The target is a Sushi domain of mouse Sushi, von Willebrand factor type A, EGF and pentraxin domain-containing protein 1.

Target sequence (residues cited without a prefix): RHCATFQKPKGVIISPPSCGKQPARPGMTCQLSCRQGYILSGVREVRCATSGKWSAKVQTAVCKD

Starting antibody Fv (heavy chain H:, light chain L:, each numbered sequentially): VH: QVQLVQSGAEVKKPGASVKVSCKASGYTYTDSEVSWVRQAPGQGLEWMGWILFDLGDASYNQKLQGRVTMTTDTSTSTAYMELRSLRSDDTAVYYCARLPLVSRTYEIYWGQGTLVTVSS VL: DIVMTQSPDSLAVSLGERATINCKSSQSYYSYYYYTLTITWYQQKPGQPPKLLIYWASNRASGVPDRFSGSGSGTDFTLTISSLQAEDVAVYYCQSKYGNYETFGQGTKLEIK

The two are predicted to dock like this:
Amino acid sequence: RHCATFQKPKGVIISPPSCGKQPARPGMTCQLSCRQGYILSGVREVRCATSGKWSAKVQTAVCKD
Amino acid sequence: QVQLVQSGAEVKKPGASVKVSCKASGYTYTDSEVSWVRQAPGQGLEWMGWILFDLGDASYNQKLQGRVTMTTDTSTSTAYMELRSLRSDDTAVYYCARLPLVSRTYEIYWGQGTLVTVSS
Amino acid sequence: DIVMTQSPDSLAVSLGERATINCKSSQSYYSYYYYTLTITWYQQKPGQPPKLLIYWASNRASGVPDRFSGSGSGTDFTLTISSLQAEDVAVYYCQSKYGNYETFGQGTKLEIK
Repeated sequence: RHCATFQKPKGVIISPPSCGKQPARPGMTCQLSCRQGYILSGVREVRCATSGKWSAKVQTAVCKD
Repeated sequence: QVQLVQSGAEVKKPGASVKVSCKASGYTYTDSEVSWVRQAPGQGLEWMGWILFDLGDASYNQKLQGRVTMTTDTSTSTAYMELRSLRSDDTAVYYCARLPLVSRTYEIYWGQGTLVTVSS
Repeated sequence: DIVMTQSPDSLAVSLGERATINCKSSQSYYSYYYYTLTITWYQQKPGQPPKLLIYWASNRASGVPDRFSGSGSGTDFTLTISSLQAEDVAVYYCQSKYGNYETFGQGTKLEIK
């Protein structure tokens, strides 16, 4: 089972850059961060579970100054 | 404050099973990964598996030959690890470690460890 | 299966000097598209659970002194203590996370020379 695509939250940096752009295989891990000068609030990391669901909601991530 | 409190030490015979609990107290994060790690006396750390606390999805170390099952109880903020068909080389301190996926900082909370002794 | 090999197995360093611990994965990663290798460094003192030092290869965890740093990419990763203190005597472990599987290195014992 594959995890769905998602839109990158505005102002959030995702690594690897391919995260959310294509259906992900189980085990895919996406790391969220902010550019210098901002502090990440919310989700910092998500993994594609074997059920085909992301481990947390990416859209809760926000970069705050 | 998040504290992880594990169940007490156990002495088991070969062939038995053990189930170790790991309870979070205080404010807890529902979106968490819980890892189980063991350490035999005088040895290094061995990853046993991890489980997504809310979803229940788990991944296990294949070297444990399917003898491990991890579960969670969201109503009590407790994670469990059961190891079956115990052997003497399963004697170790068993740790739970919780990584909140939604937090202001990257932190890992560790339980105090549970000694499981397997002897005939 | 990924094997994480640390070097050296043990290390003695004089107070105030630099300590360097290496961690190497058995497999090369071209996985930015499908999987990301994540490296975590832990410190463990006798009778205690491990303590997080470095996450995502190079990020210092909260409360960790700035003399600790992590670096590396691909298959080769390094933990550096820029000026060793007596309280840094411990066993150090690297841990990889790749896909749904995690692996610890064998550990490196750090002592004062």

Every structure and binding effect described here is a computational prediction, not a measurement.

Q: Do Y to N at position H:106 and Y to F at L:35 help or harm predicted binding?

A: They harm it. Originally, H:Y106 rests against R44, while L:Y35 touches G27 and hydrogen-bonds to the P26 backbone. Phenylalanine lacks the hydroxyl and asparagine the ring, but the variant has no reliable pose to show which matters.

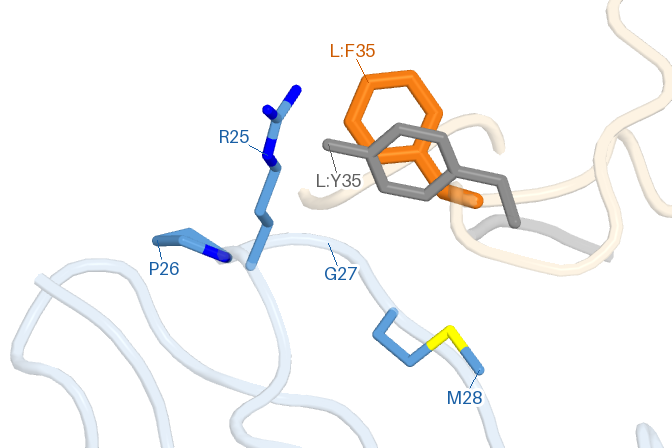
Y to F at L:35 near R25, P26, G27 and M28, with the old side chain gray, the new orange and target residues blue. Each close-up shows one of several predicted models, with close polar atoms joined by dashes; a bond that most other predictions lack is treated as absent in the text.

Q: Is the modelled interaction likely to be reinforced by N to L at position L:100?

A: Yes, likely reinforced. The asparagine in CDR-L3 only grazes the target, whereas leucine packs against P26, G27 and T50, probably because a nonpolar side chain suits this patch. L:T36 also gains contact with P16. This becomes the working design.

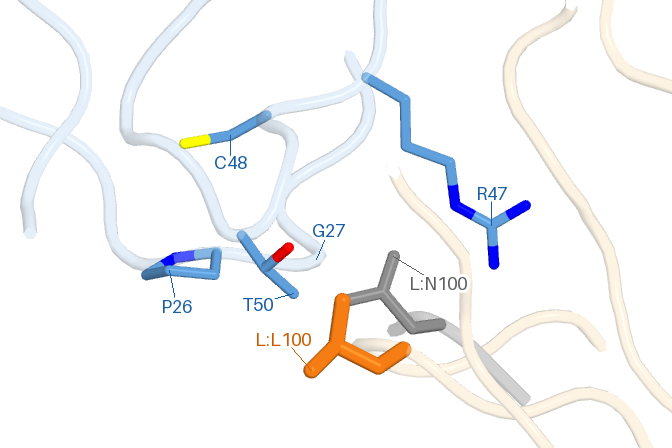
N to L at L:100 beside P26, G27 and T50.

Q: Any predicted benefit from V to R at position H:102 with Y to K at L:35?

A: None, they are a major liability. H:V102 had packed against G42 and V43, and L:Y35 against R25, G27 and M28. No dependable pose emerges. Added positive charge may sit badly near R44 and R25.

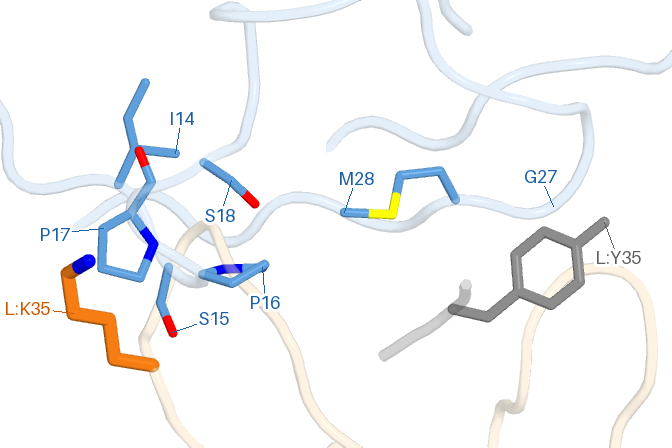
Y to K at L:35, overlaid on the earlier pose near P16, G27 and M28.

Q: Tighter or looser predicted binding after L to W at position H:99 and R to T at H:104?

A: Looser. In CDR-H3, tryptophan finds no stable contact where leucine brushed E45, while threonine keeps the backbone hydrogen bond to R44. Light-chain packing against R25 and P16 disappears, so the bulky ring may shift the fit.

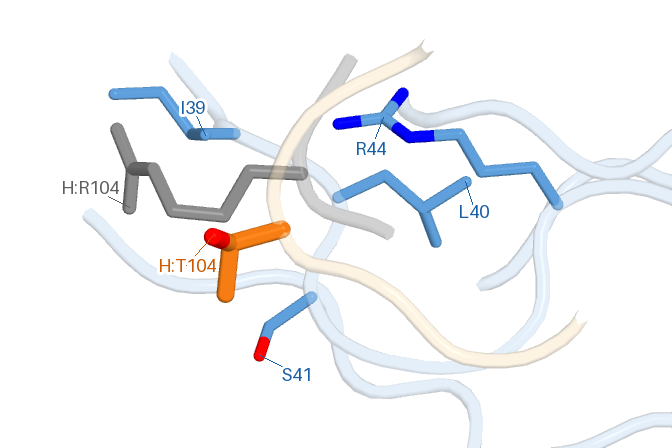
R to T at H:104 near L40, S41 and R44.

Q: Do L to N at position H:101 and Y to E at L:33 help or harm predicted binding?

A: They harm it. H:L101 pairs backbones with R44 and packs against E45, S55 and A56; asparagine merely skims G42 and V43. L:E33 forms a salt bridge with R25 where tyrosine had no steady contact, apparently too little compensation.

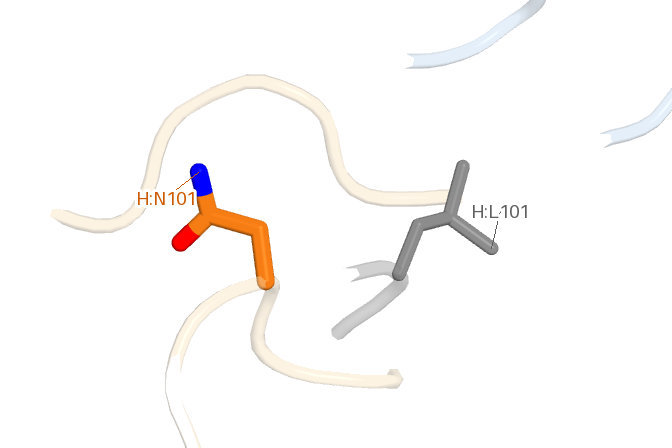
L to N at H:101, with the old binder overlaid on the new pose and no target residue close enough to draw.

Q: Is the modelled interaction likely to be reinforced by L to M at position H:101 and R to G at H:104?

A: Yes, likely reinforced. Methionine packs against E45 and V46 and extends the backbone pairing from R44 to E45. Glycine retains its backbone bond to R44, and H:P100 and H:V102 gain their own. Either substitution could help the loop settle along the target. Both enter the working design.

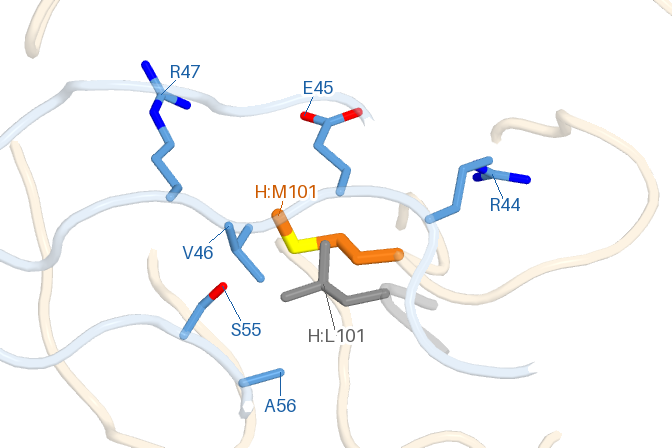
L to M at H:101 beside R44, E45 and V46.

Q: Any predicted benefit from P to G at position H:100 with L to D at L:100?

A: None, they are a severe liability, leaving no trustworthy pose. Glycine may slacken the loop where proline's backbone bonded to R44, and aspartate puts charge where leucine covered P26 and G27.

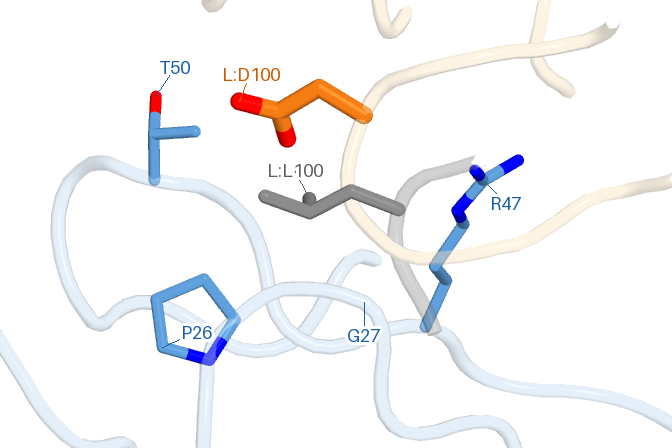
L to D at L:100 near P26, G27 and T50.

Q: Tighter or looser predicted binding after L to W at position H:99 and Y to R at H:106?

A: Much looser. Tryptophan gains a hydrogen bond to E45, but arginine hardly reaches R44, against which tyrosine lay; like charges may repel. H:M101 also loses V46, and H:G104 its bond to R44.

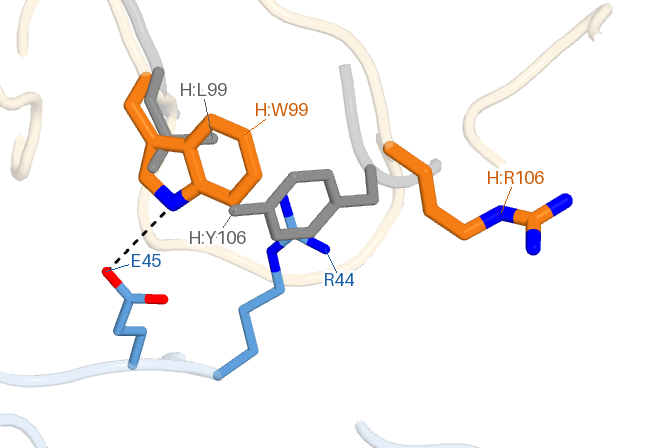
L to W at H:99 and Y to R at H:106 near R44 and E45.

Q: Do D to N at position H:31 and Y to F at H:106 help or harm predicted binding?

A: Neither, really. H:31 stays peripheral, near S55 and A56. Phenylalanine lies against R44 as tyrosine did, suggesting the hydroxyl is dispensable. The working design stays unchanged.

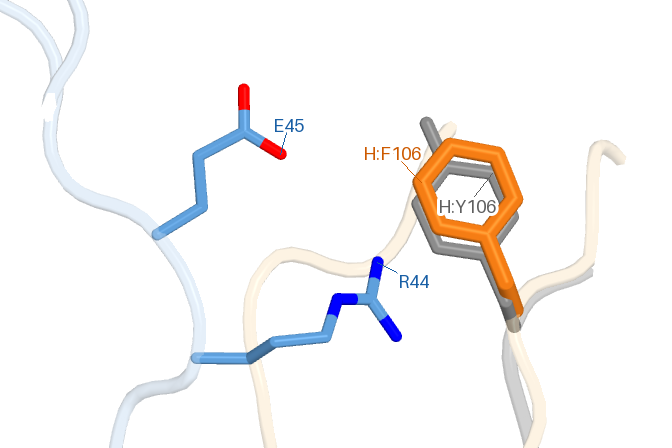
Y to F at H:106 beside R44 and E45.

Q: Is the modelled interaction likely to be reinforced by L to S at position H:52 and Y to E at L:35?

A: No, likely badly undermined, with no credible pose. H:L52 had covered A49 and S55, and L:Y35 had covered R25 and G27. Both substitutions remove packing surface, which a possible attraction between glutamate and R25 apparently cannot replace.

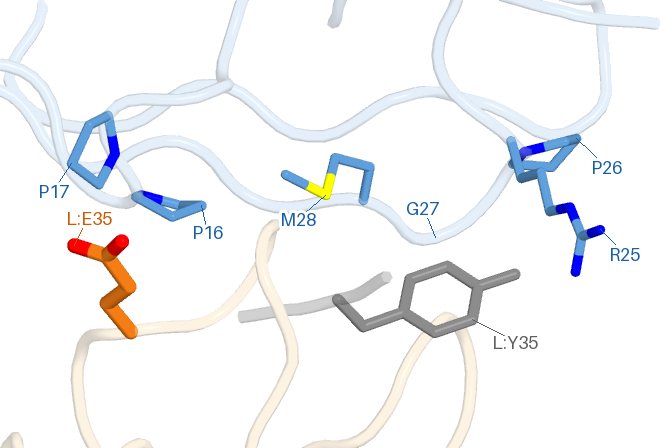
Y to E at L:35, overlaid on the earlier pose near R25, P26 and G27.

Q: Any predicted benefit from A to I at position H:58 with V to T at H:102?

A: None, they are a major liability. Isoleucine, like alanine, only brushes T50. Threonine resembles valine in shape but is polar, and the backbone bond to R44 disappears. H:M101 loses its hold on E45, suggesting a displaced CDR-H3.

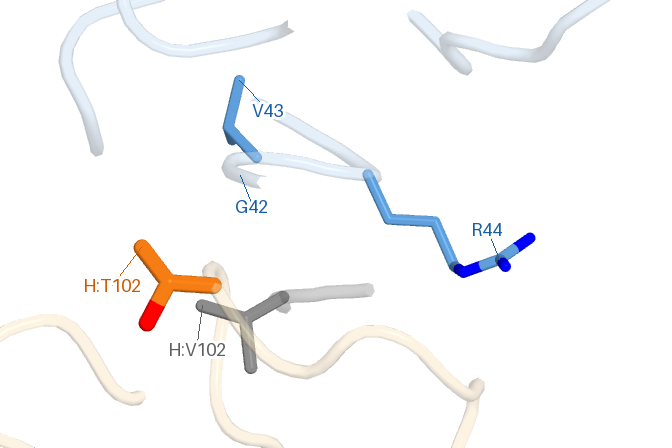
V to T at H:102 near G42, V43 and R44.

Q: Tighter or looser predicted binding after V to M at position H:102?

A: Much looser. Methionine only grazes G42 and V43, the backbone bond to R44 is lost, and H:M101 leaves V46. Since arginine and threonine also appear in poor variants, this position probably needs a compact, nonpolar side chain.

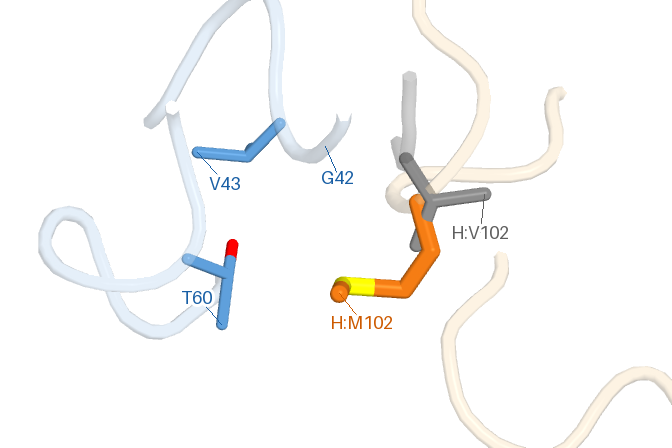
V to M at H:102 near G42, V43 and T60, with the old binder overlaid on the new pose.

Q: Do Y to H at position L:34 and L to V at L:100 help or harm predicted binding?

A: They help. Histidine makes no lasting contact where tyrosine brushed M28, and valine keeps P26 but gives up G27. H:A58 gains a backbone bond to T50, while H:G104 loses its bond to R44. These contacts do not clearly explain the gain. Both substitutions join the working design.

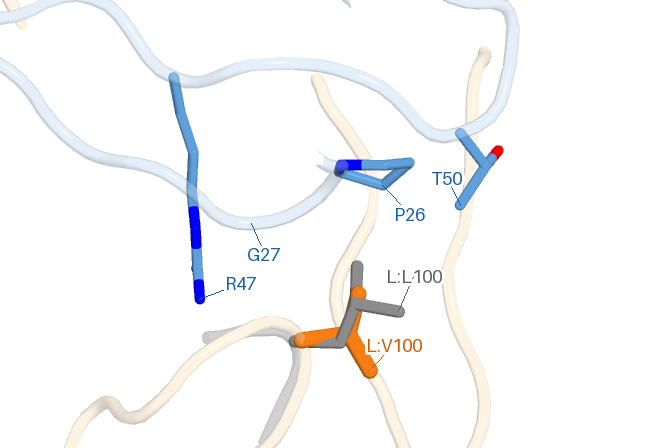
L to V at L:100 near P26, G27 and T50.

Q: Is the modelled interaction likely to be reinforced by L to I at position H:52 and S to T at H:59?

A: No, likely strongly undermined. Isoleucine keeps S55 but loses A49, and threonine, like serine, scarcely meets T50. H:D57 loses A49 and the S51 backbone, and H:A58 loses T50. Branching near the backbone may unsettle CDR-H2.

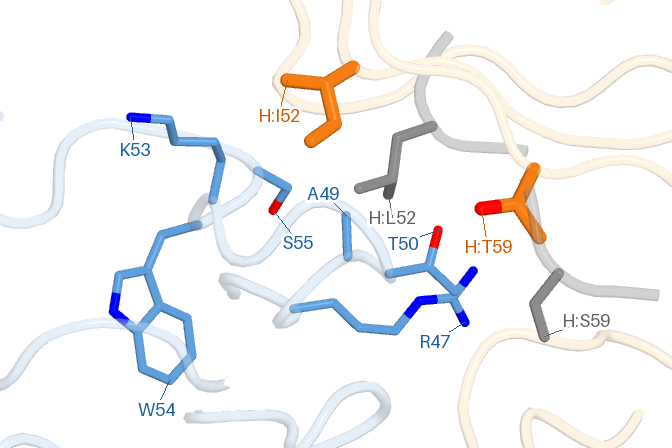
L to I at H:52 and S to T at H:59 near A49, T50 and S55.

Q: Any predicted benefit from L to P at position H:99?

A: None, it is a severe liability, and no convincing pose remains. Leucine only skims R44 and E45, so its role is probably structural: a proline beside H:P100 may distort the loop.

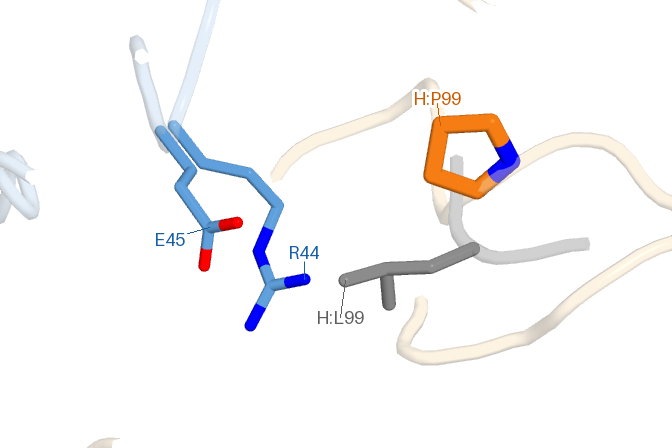
L to P at H:99 near R44 and E45.

Q: Tighter or looser predicted binding after L to H at position H:55 and Y to T at L:32?

A: Much looser. Histidine packs against K53, which leucine only brushed, and L:32 stays marginal at S18. The contacts leave the drop unexplained.

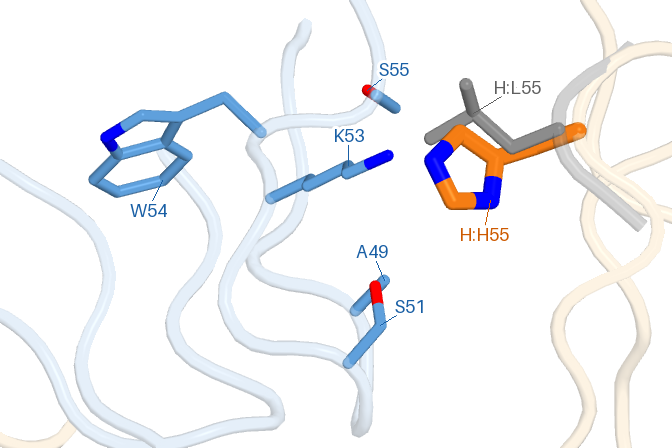
L to H at H:55 near K53, W54 and S55.

The best design carries H:M101, H:G104, L:H34 and L:V100, and is predicted to bind far better than the start: VH: QVQLVQSGAEVKKPGASVKVSCKASGYTYTDSEVSWVRQAPGQGLEWMGWILFDLGDASYNQKLQGRVTMTTDTSTSTAYMELRSLRSDDTAVYYCARLPMVSGTYEIYWGQGTLVTVSS VL: DIVMTQSPDSLAVSLGERATINCKSSQSYYSYYHYTLTITWYQQKPGQPPKLLIYWASNRASGVPDRFSGSGSGTDFTLTISSLQAEDVAVYYCQSKYGVYETFGQGTKLEIK

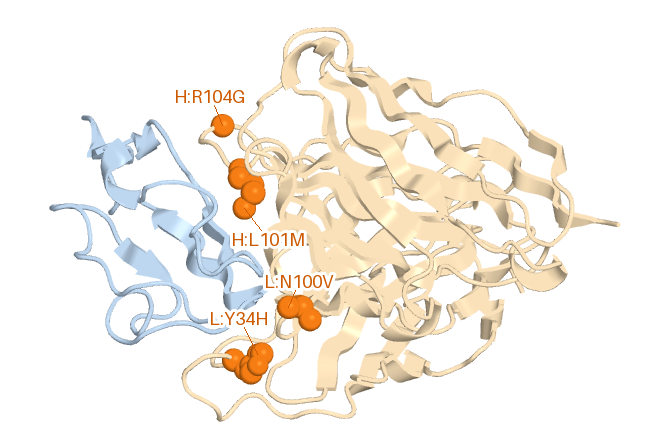
The final complex, with the target pale blue, the binder pale orange and changed side chains as orange spheres.

The predictions favor a CDR-H3 whose backbone, from H:100 to H:103, hydrogen-bonds along G42 to E45. That fit goes with leucine at H:99, proline at H:100, methionine at H:101, valine at H:102, glycine at H:104 and an aromatic ring at H:106 against R44.

Around R47, they favor keeping the acidic H:E33 and L:E102 and the ring of H:W50, although these are never varied. H:L52 covers A49 and S55, H:D57 bonds to S51, and P26 suits a nonpolar leucine or valine at L:100.

They argue most directly against methionine at H:102 and proline at H:99. Paired substitutions also caution against replacing H:L52 or L:Y35, tryptophan at H:99, asparagine at H:101, aspartate at L:100 and added arginines near R44.